The target is a DNA methyltransferase from Bacillales, or possibly one domain of it. Its site is mostly helical, with adjoining loops, and mixes charged and hydrophobic side chains.

Target sequence: MDEELRESILGALEQVIDPELGIDIVNLGLVYDLDLDDSGKCTVTMTLTAMGCPLAGVIVDQVQTALRDLPEVKETEVNIVWNPPWSKDRLSRYAKIALGIS

The binder is a 124-residue nanobody with this starting sequence: ELQLVESGGGLVQAGGSLTVSCAASGRSFRYKAMGWSRQAPGKERELVAGISNGGSTEYADSVKGRFTISRDNAKNTLYLQMNSLKPEDTAMYYCAAAKRGGAFLLLLGEYHYWGQGTQVTVSG

Structure prediction before any mutation:
């Protein structure tokens, strides 16, 4: 996957807002890996801020919706993982300031 | 690869108006935060206006109420409408793009793609 396409996929994923924190999943550091195979299947490997989050299904649906507008992406698979566990160290600088964390 | 080319600069009288444009190449324009910076001779480059991928805008205090940033994702084009121009607005104006859509819109360090600039000169 070329860098311009990776940037477009990440930019589209910035439309997916964590409803508890009000920050997109990319700036929260929830996206661990992106893969796009030759058939156009995009696999988003991501986590959530807490295990057992009741909003997992909503976030998965929003990820799939966000990537539909990219012509290179024919199908989206969201793979929710719990290892490594998410921590505040994964927040972007933007997210840390928006959340009031120094 | 994203490339940015500015146009529309020129000479204008104080109190006048001018629109500068930035044409973007590539498919990633609509997902990126965009900005306009300027650099006057002997001064540091400063961000004057920014717009997120979702259309939220921020302006430097020095231009607030006079400048309007806008984007047209269908044309891959960024605009800066400048009204009530002052001699202090004289500068080389640069189009810039961040890597992501949600960035600190007025922070230079957030912008990774830059155009060559277009000169705006305000006389009088």
């Amino acid at each position: 996957m070329d860098e311009e396409l990776r940037e477009s996929i990440l930019g589209a994923l910035e439309q997916v807002i964590d409803p508890e924190l009000g920050i997109d999943i990319v700036n929260l550091g929830l996206v661990y890996d992106l893969d796009l195979d030759d058939s156009g299947k995009c696999t988003v490997t991501m986590t959530l801020t807490a295990m057992g989050c009741p909003l997992a299904g909503v976030i998965v649906d929003q990820v799939q919706t966000a990537l539909r507008d990219l012509p290179e992406v024919k199908e989206t698979e969201v793979n929710i993982v719990w290892n490594p566990p998410w921590s505040k160290d994964r927040l972007s600088r933007y997210a840390k300031i928006a959340l009031g964390i120094s | 690869e994203l490339q940015l080319v500015e146009s529309g600069g020129g000479l204008v009288q104080a109190g006048g108006s001018l629109t500068v444009s930035c044409a973007a190449s590539g498919r990633s324009f609509r997902y990126k935060a965009m900005g306009w910076s300027r650099q006057a001779p002997g001064k540091e480059r400063e961000l004057v206006a920014g717009i997120s991928n979702g259309g939220s805008t921020e302006y430097a205090d020095s231009v607030k109420g006079r400048f309007t940033i806008s984007r047209d994702n269908a044309k891959n084009t960024l605009y800066l409408q400048m009204n009530s121009l002052k001699p202090e607005d004289t500068a080389m104006y640069y189009c810039a793009a961040a890597k992501r859509g949600g960035a600190f819109l007025l922070l230079l360090g957030e912008y990774h793609y830059w155009g060559q600039g277009t000169q705006v000169t305000v006389s009088g």

Residues are numbered sequentially along each chain, not by an antibody scheme. Nothing here is measured; structures and outcomes alike are computed predictions. Each trial ranks a variant against the template, the best design up to that point.

## Trial 1: position 101

The variant with glycine 101 to tyrosine, in CDR3, is predicted to bind less strongly. The Gly101 backbone hydrogen-bonds to target Glu14, whereas Tyr101 cannot be placed reliably. The loop may need glycine's small size or flexibility here. The starting design remains the template.

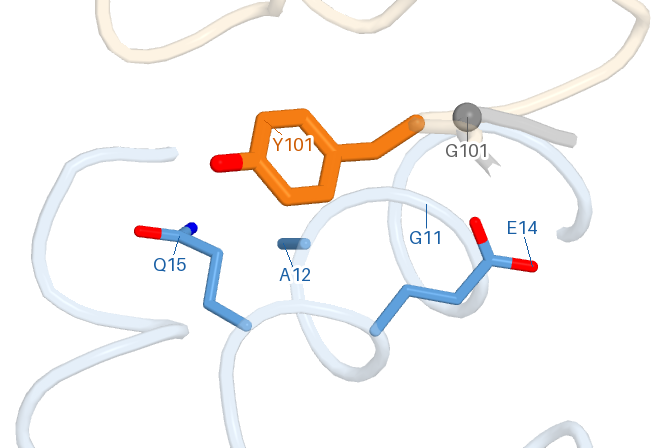
Glycine 101 to tyrosine, with the old residue gray, the new one orange, and target Gly11, Ala12, Glu14 and Gln15 blue. Each close-up shows one of several predicted models, with close polar atoms joined by dashes; only those that persist from model to model count as bonds in the text.

## Trial 2: position 27

Following substitution of arginine 27 to leucine in CDR1, predicted binding is reduced. Arg27 makes a backbone hydrogen bond to target Glu4 and lies against target Glu72, forming a salt bridge. Leucine's placement is uncertain, and a hydrophobic side chain may suit these acidic surroundings poorly.

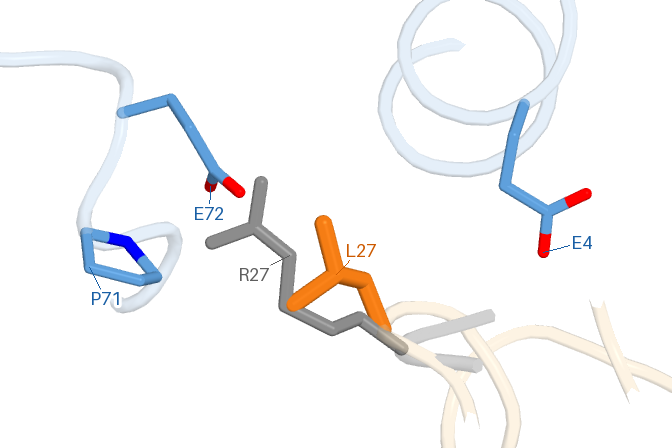
Arginine 27 to leucine, with target Glu4, Pro71 and Glu72.

## Trial 3: position 104

The modelled affinity conferred by phenylalanine 104 to leucine, in CDR3, exceeds that of the template. Phe104 rests against target Tyr94 and Ile97; leucine keeps both contacts and adds target Arg93, suggesting that a smaller, branched group fits this patch better. Elsewhere, binder Arg100 gains a salt bridge to target Glu7. Leu104 is carried forward.

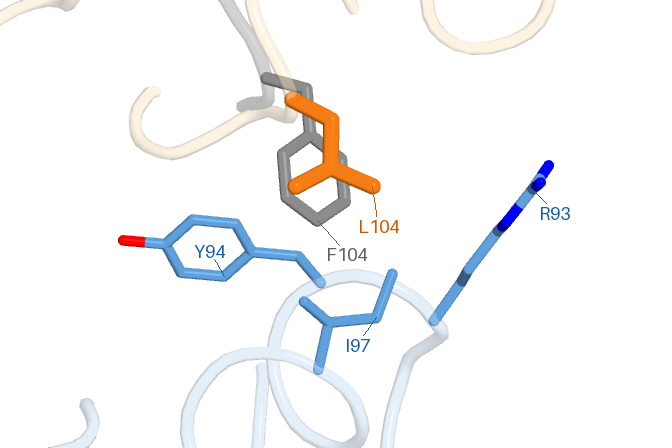
Phenylalanine 104 to leucine, with target Arg93, Tyr94 and Ile97.

## Trial 4: positions 31 and 100

For tyrosine 31 to serine together with arginine 100 to lysine, computed binding is much weaker. Tyr31 in CDR1 covers target Ser8, Gly11 and Ala12, while Arg100 in CDR3 touches target Leu10 and pairs with Glu7 and Glu14. Neither replacement has a well-defined position, and either could cause the loss.

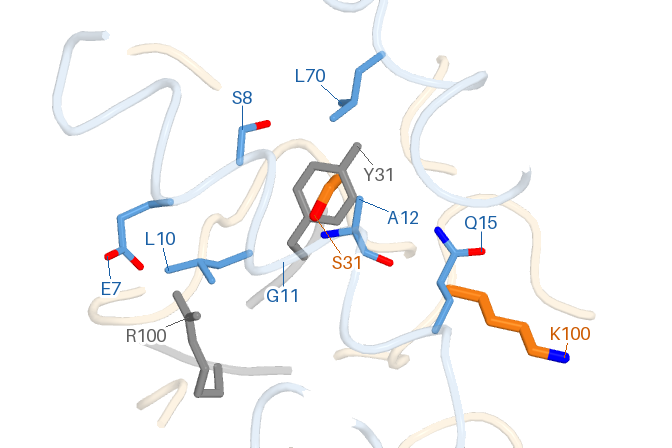
Tyrosine 31 to serine and arginine 100 to lysine, with target Glu7, Ser8, Leu10, Gly11 and Ala12.

## Trial 5: position 109

In terms of predicted binding, glycine 109 to aspartate in CDR3 is an improvement over the template. Gly109 has no consistent partner, but Asp109 forms a salt bridge with target Arg93, as neighbouring binder Glu110 now does too. Matching this positive charge with acidic groups plausibly explains the gain. Asp109 joins the template.

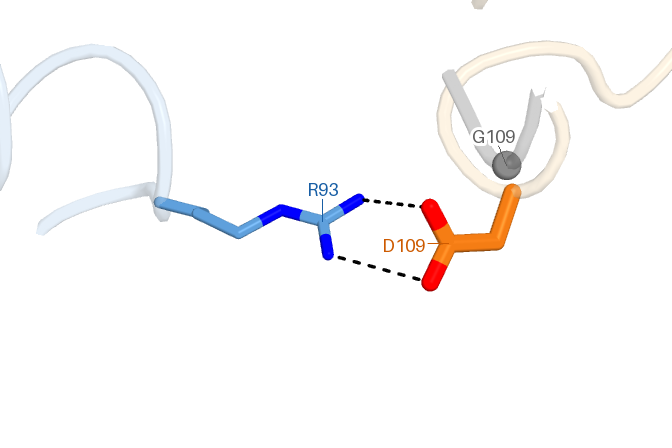
Glycine 109 to aspartate, with target Arg93.

## Trial 6: position 110

The glutamate 110 to aspartate variant is expected to bind far less strongly. Glu110 in CDR3 forms a salt bridge with target Arg93, which Asp110 only grazes. The charge is unchanged, so the shorter reach is the likely problem. Binder Leu2 and Ser28 also lose hydrogen bonds to target Glu4.

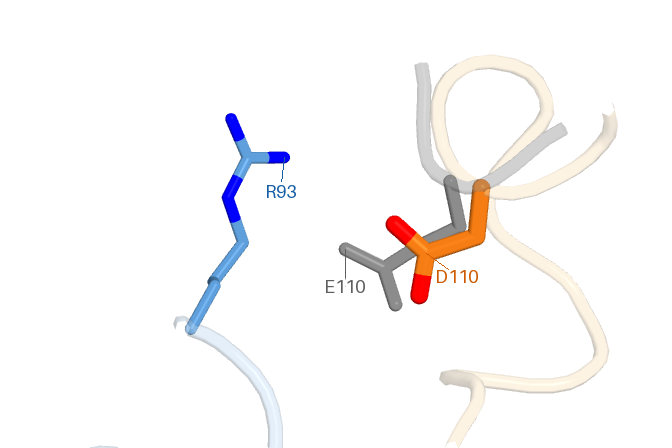
Glutamate 110 to aspartate, with target Arg93.

## Trial 7: positions 31 and 102

Following tyrosine 31 to phenylalanine and glycine 102 to lysine, predicted binding is enhanced. Phe31 keeps the ring's contacts with target Ser8, Gly11 and Ala12 and adds Leu70. In CDR3, Gly102 only brushes target Glu14 and Tyr94, whereas Lys102 makes a backbone hydrogen bond to the former and leans on the latter. Neither substitution can be credited from this trial alone, and both are carried forward.

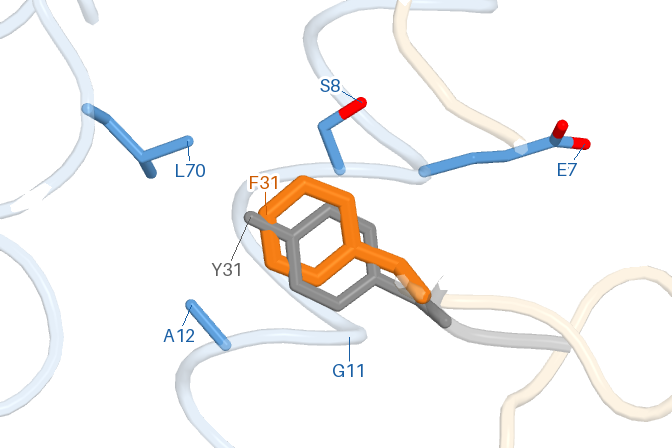
Tyrosine 31 to phenylalanine, with target Ser8, Gly11, Ala12 and Leu70.

## Trial 8: position 31

The predicted affinity conferred by returning phenylalanine 31 to tyrosine roughly equals that of the template. Both rings cover target Ser8, Gly11, Ala12 and Leu70. The hydroxyl therefore seems unimportant, which points to Lys102 as the source of the previous gain. The template keeps Phe31.

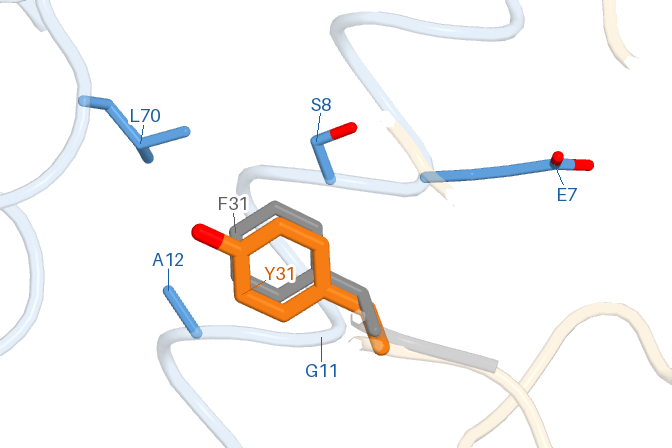
Phenylalanine 31 to tyrosine, with target Ser8, Gly11, Ala12 and Leu70.

## Trial 9: position 101

For glycine 101 to arginine, computed binding is much weaker. Glycine's backbone hydrogen bond to target Glu14 gives way to a residue with no dependable placement. Although arginine could in principle pair with that glutamate, space or backbone shape seems to matter more than charge here.

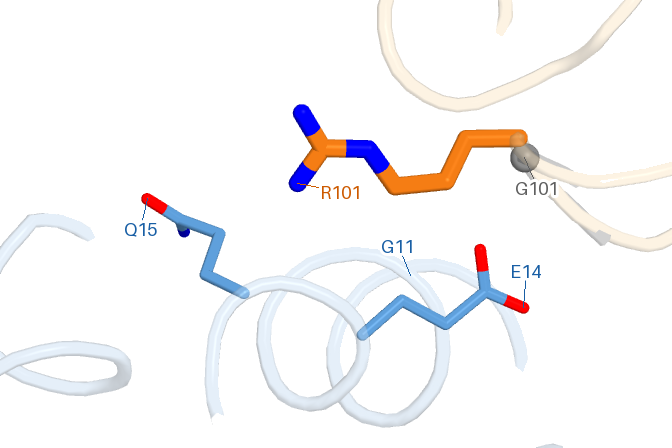
Glycine 101 to arginine, with target Gly11, Glu14 and Gln15.

## Trial 10: position 28

In terms of predicted binding, serine 28 to arginine in CDR1 is a large step backward. Ser28 hydrogen-bonds to target Glu4 through both backbone and side chain. Arg28 gives up those bonds while touching target Glu4 and Leu5, hydrogen-bonding to Ser8 and pairing with Glu72. Binder Arg27 also loses its bond to target Glu4, and binder Lys32 and Tyr113 lose theirs to target Glu7. These losses apparently outweigh the new contacts.

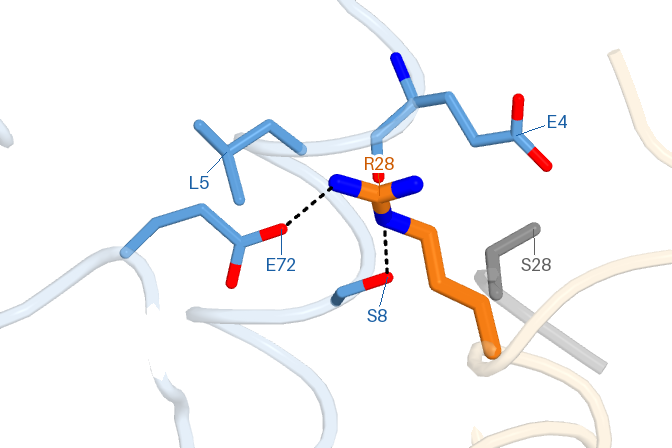
Serine 28 to arginine, with target Glu4, Leu5, Ser8 and Glu72.

## Trial 11: position 26

The variant with glycine 26 to lysine, in CDR1, is predicted to bind about as strongly as the template. Lys26 lies against target Glu4, which glycine hardly reaches. However, binder Arg27 and Ser28 lose their backbone bonds to that glutamate, and the salt bridge to target Glu72 disappears, so the effects may cancel. Gly26 stays.

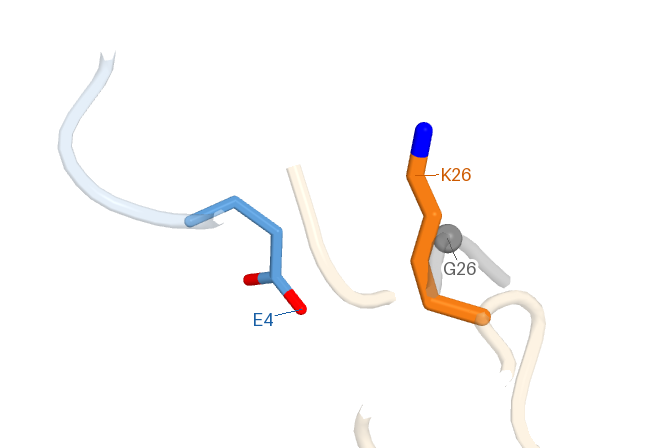
Glycine 26 to lysine, with target Glu4.

## Trial 12: position 28

Following serine 28 to tryptophan, modelled binding is sharply reduced. Trp28 still hydrogen-bonds to target Glu4 and spreads onto Leu5 and Ser8, but lacks serine's backbone bond. As in trial 10, binder Arg27, Lys32 and Tyr113 lose polar contacts, suggesting that bulk here disturbs the surrounding network.

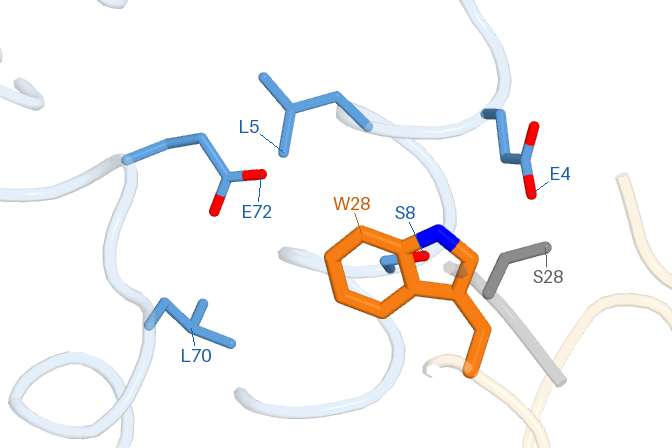
Serine 28 to tryptophan, with target Glu4, Leu5 and Ser8.

## Trial 13: position 27

The expected affinity conferred by arginine 27 to asparagine about matches that of the template. Asn27 keeps the backbone hydrogen bond to target Glu4 but has no salt bridge to target Glu72, so that bridge appears dispensable. Set beside leucine's result on an earlier template, this suggests that polarity matters more than charge. Arg27 is retained.

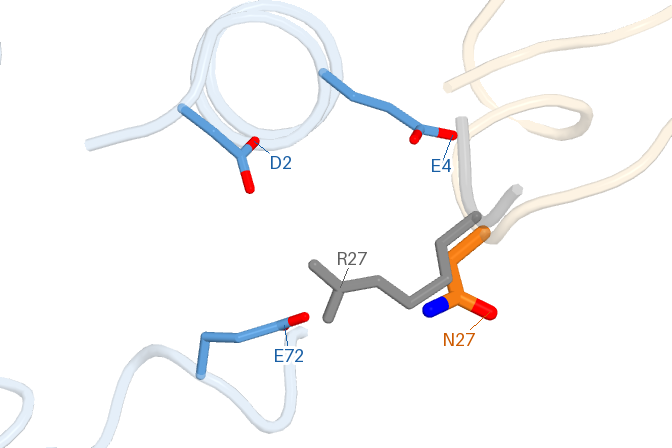
Arginine 27 to asparagine, with target Asp2, Glu4 and Glu72.

## Trial 14: position 101

For glycine 101 to tyrosine, now on the current template, computed binding is much weaker. Again glycine's backbone bonds to target Glu14, while tyrosine's position is unresolved. Together with the arginine variant, this implies little tolerance for a large side chain at this point in CDR3.

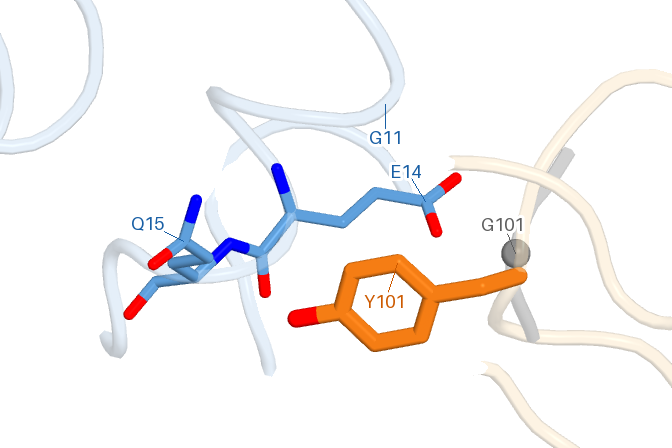
Glycine 101 to tyrosine, with target Gly11, Glu14 and Gln15.

## Trial 15: position 104

In terms of predicted binding, leucine 104 to arginine is a major step backward. Leu104 fits against target Arg93, Tyr94 and Ile97. Arg104 loses the tyrosine contact and puts a positive charge beside target Arg93, whose salt bridge with binder Asp109 is lost. Charge repulsion is a likely cause.

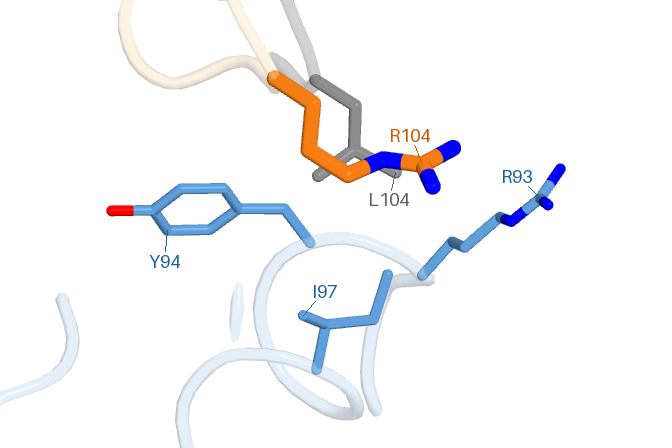
Leucine 104 to arginine, with target Arg93, Tyr94 and Ile97.

## Trial 16: position 32

The variant with lysine 32 to arginine, in CDR1, is predicted to bind less strongly. Lys32 forms a salt bridge with target Glu7; Arg32 still touches it but pairs with target Glu4 instead. Binder Lys102 also loses its backbone bond to target Glu14. The larger head group seems to put the same charge in a less useful place.

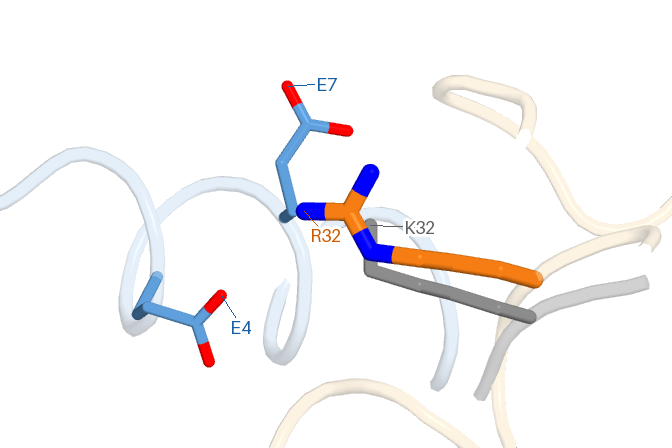
Lysine 32 to arginine, with target Glu4 and Glu7.

## Trial 17: positions 100 and 102

Following arginine 100 to tyrosine and lysine 102 to leucine, predicted binding is reduced. Tyr100 keeps arginine's contact with target Leu10 and adds Glu7. Leu102 preserves lysine's contacts with target Glu14 and Tyr94 and also rests against the glutamate. These contacts do not explain the decline. Removing positive charge near an acidic helix may contribute, but the two substitutions cannot be separated.

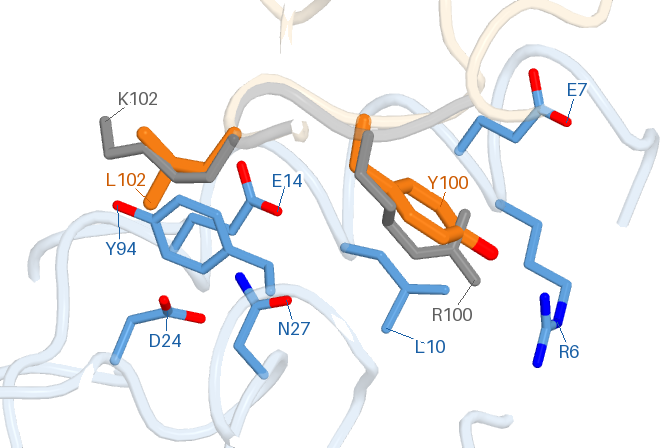
Arginine 100 to tyrosine and lysine 102 to leucine, with target Glu7, Leu10, Glu14 and Tyr94.

## The final design

The best design overall is the template from trial 7, carrying Phe31, Lys102, Leu104 and Asp109. Its predicted binding is far better than that of the starting design, and its interface is modelled with moderate confidence.

Final sequence: ELQLVESGGGLVQAGGSLTVSCAASGRSFRFKAMGWSRQAPGKERELVAGISNGGSTEYADSVKGRFTISRDNAKNTLYLQMNSLKPEDTAMYYCAAAKRGKALLLLLDEYHYWGQGTQVTVSG

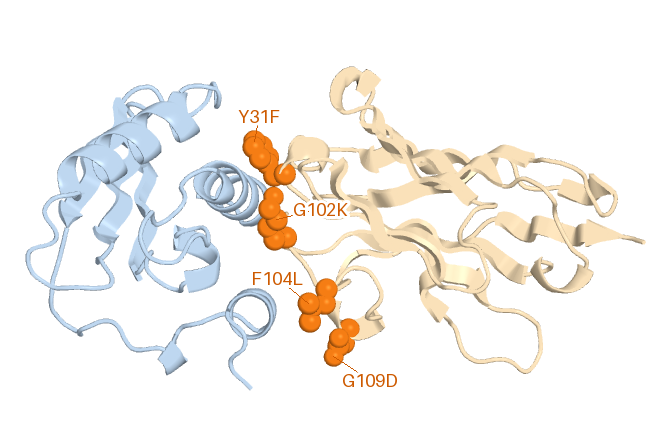
The whole final complex, with the target pale blue, the binder pale orange, and side chains that differ from the start as orange spheres.

## What the target wants

Along the target's acidic helix, the predictions favor a small hydrogen-bonding serine at binder position 28 facing target Glu4, lysine at 32 facing target Glu7, and glycine at 101 beside target Glu14. Binder position 31 takes phenylalanine or tyrosine over the helix's small residues, and position 27 accepts arginine or asparagine. Lysine is favored at 102, and Arg100 is worth retaining, although it is never changed alone.

Around target Arg93, Tyr94 and Ile97, the predictions favor a compact hydrophobic leucine at binder position 104, with aspartate at 109 and the longer glutamate at 110 pairing with the arginine.

They disfavor bulky residues at binder positions 28 and 101, leucine at 27 and positive charge at 104. Even substitutions that preserve charge, at 32 and 110, weaken predicted binding, so side-chain reach and shape deserve as much attention as charge.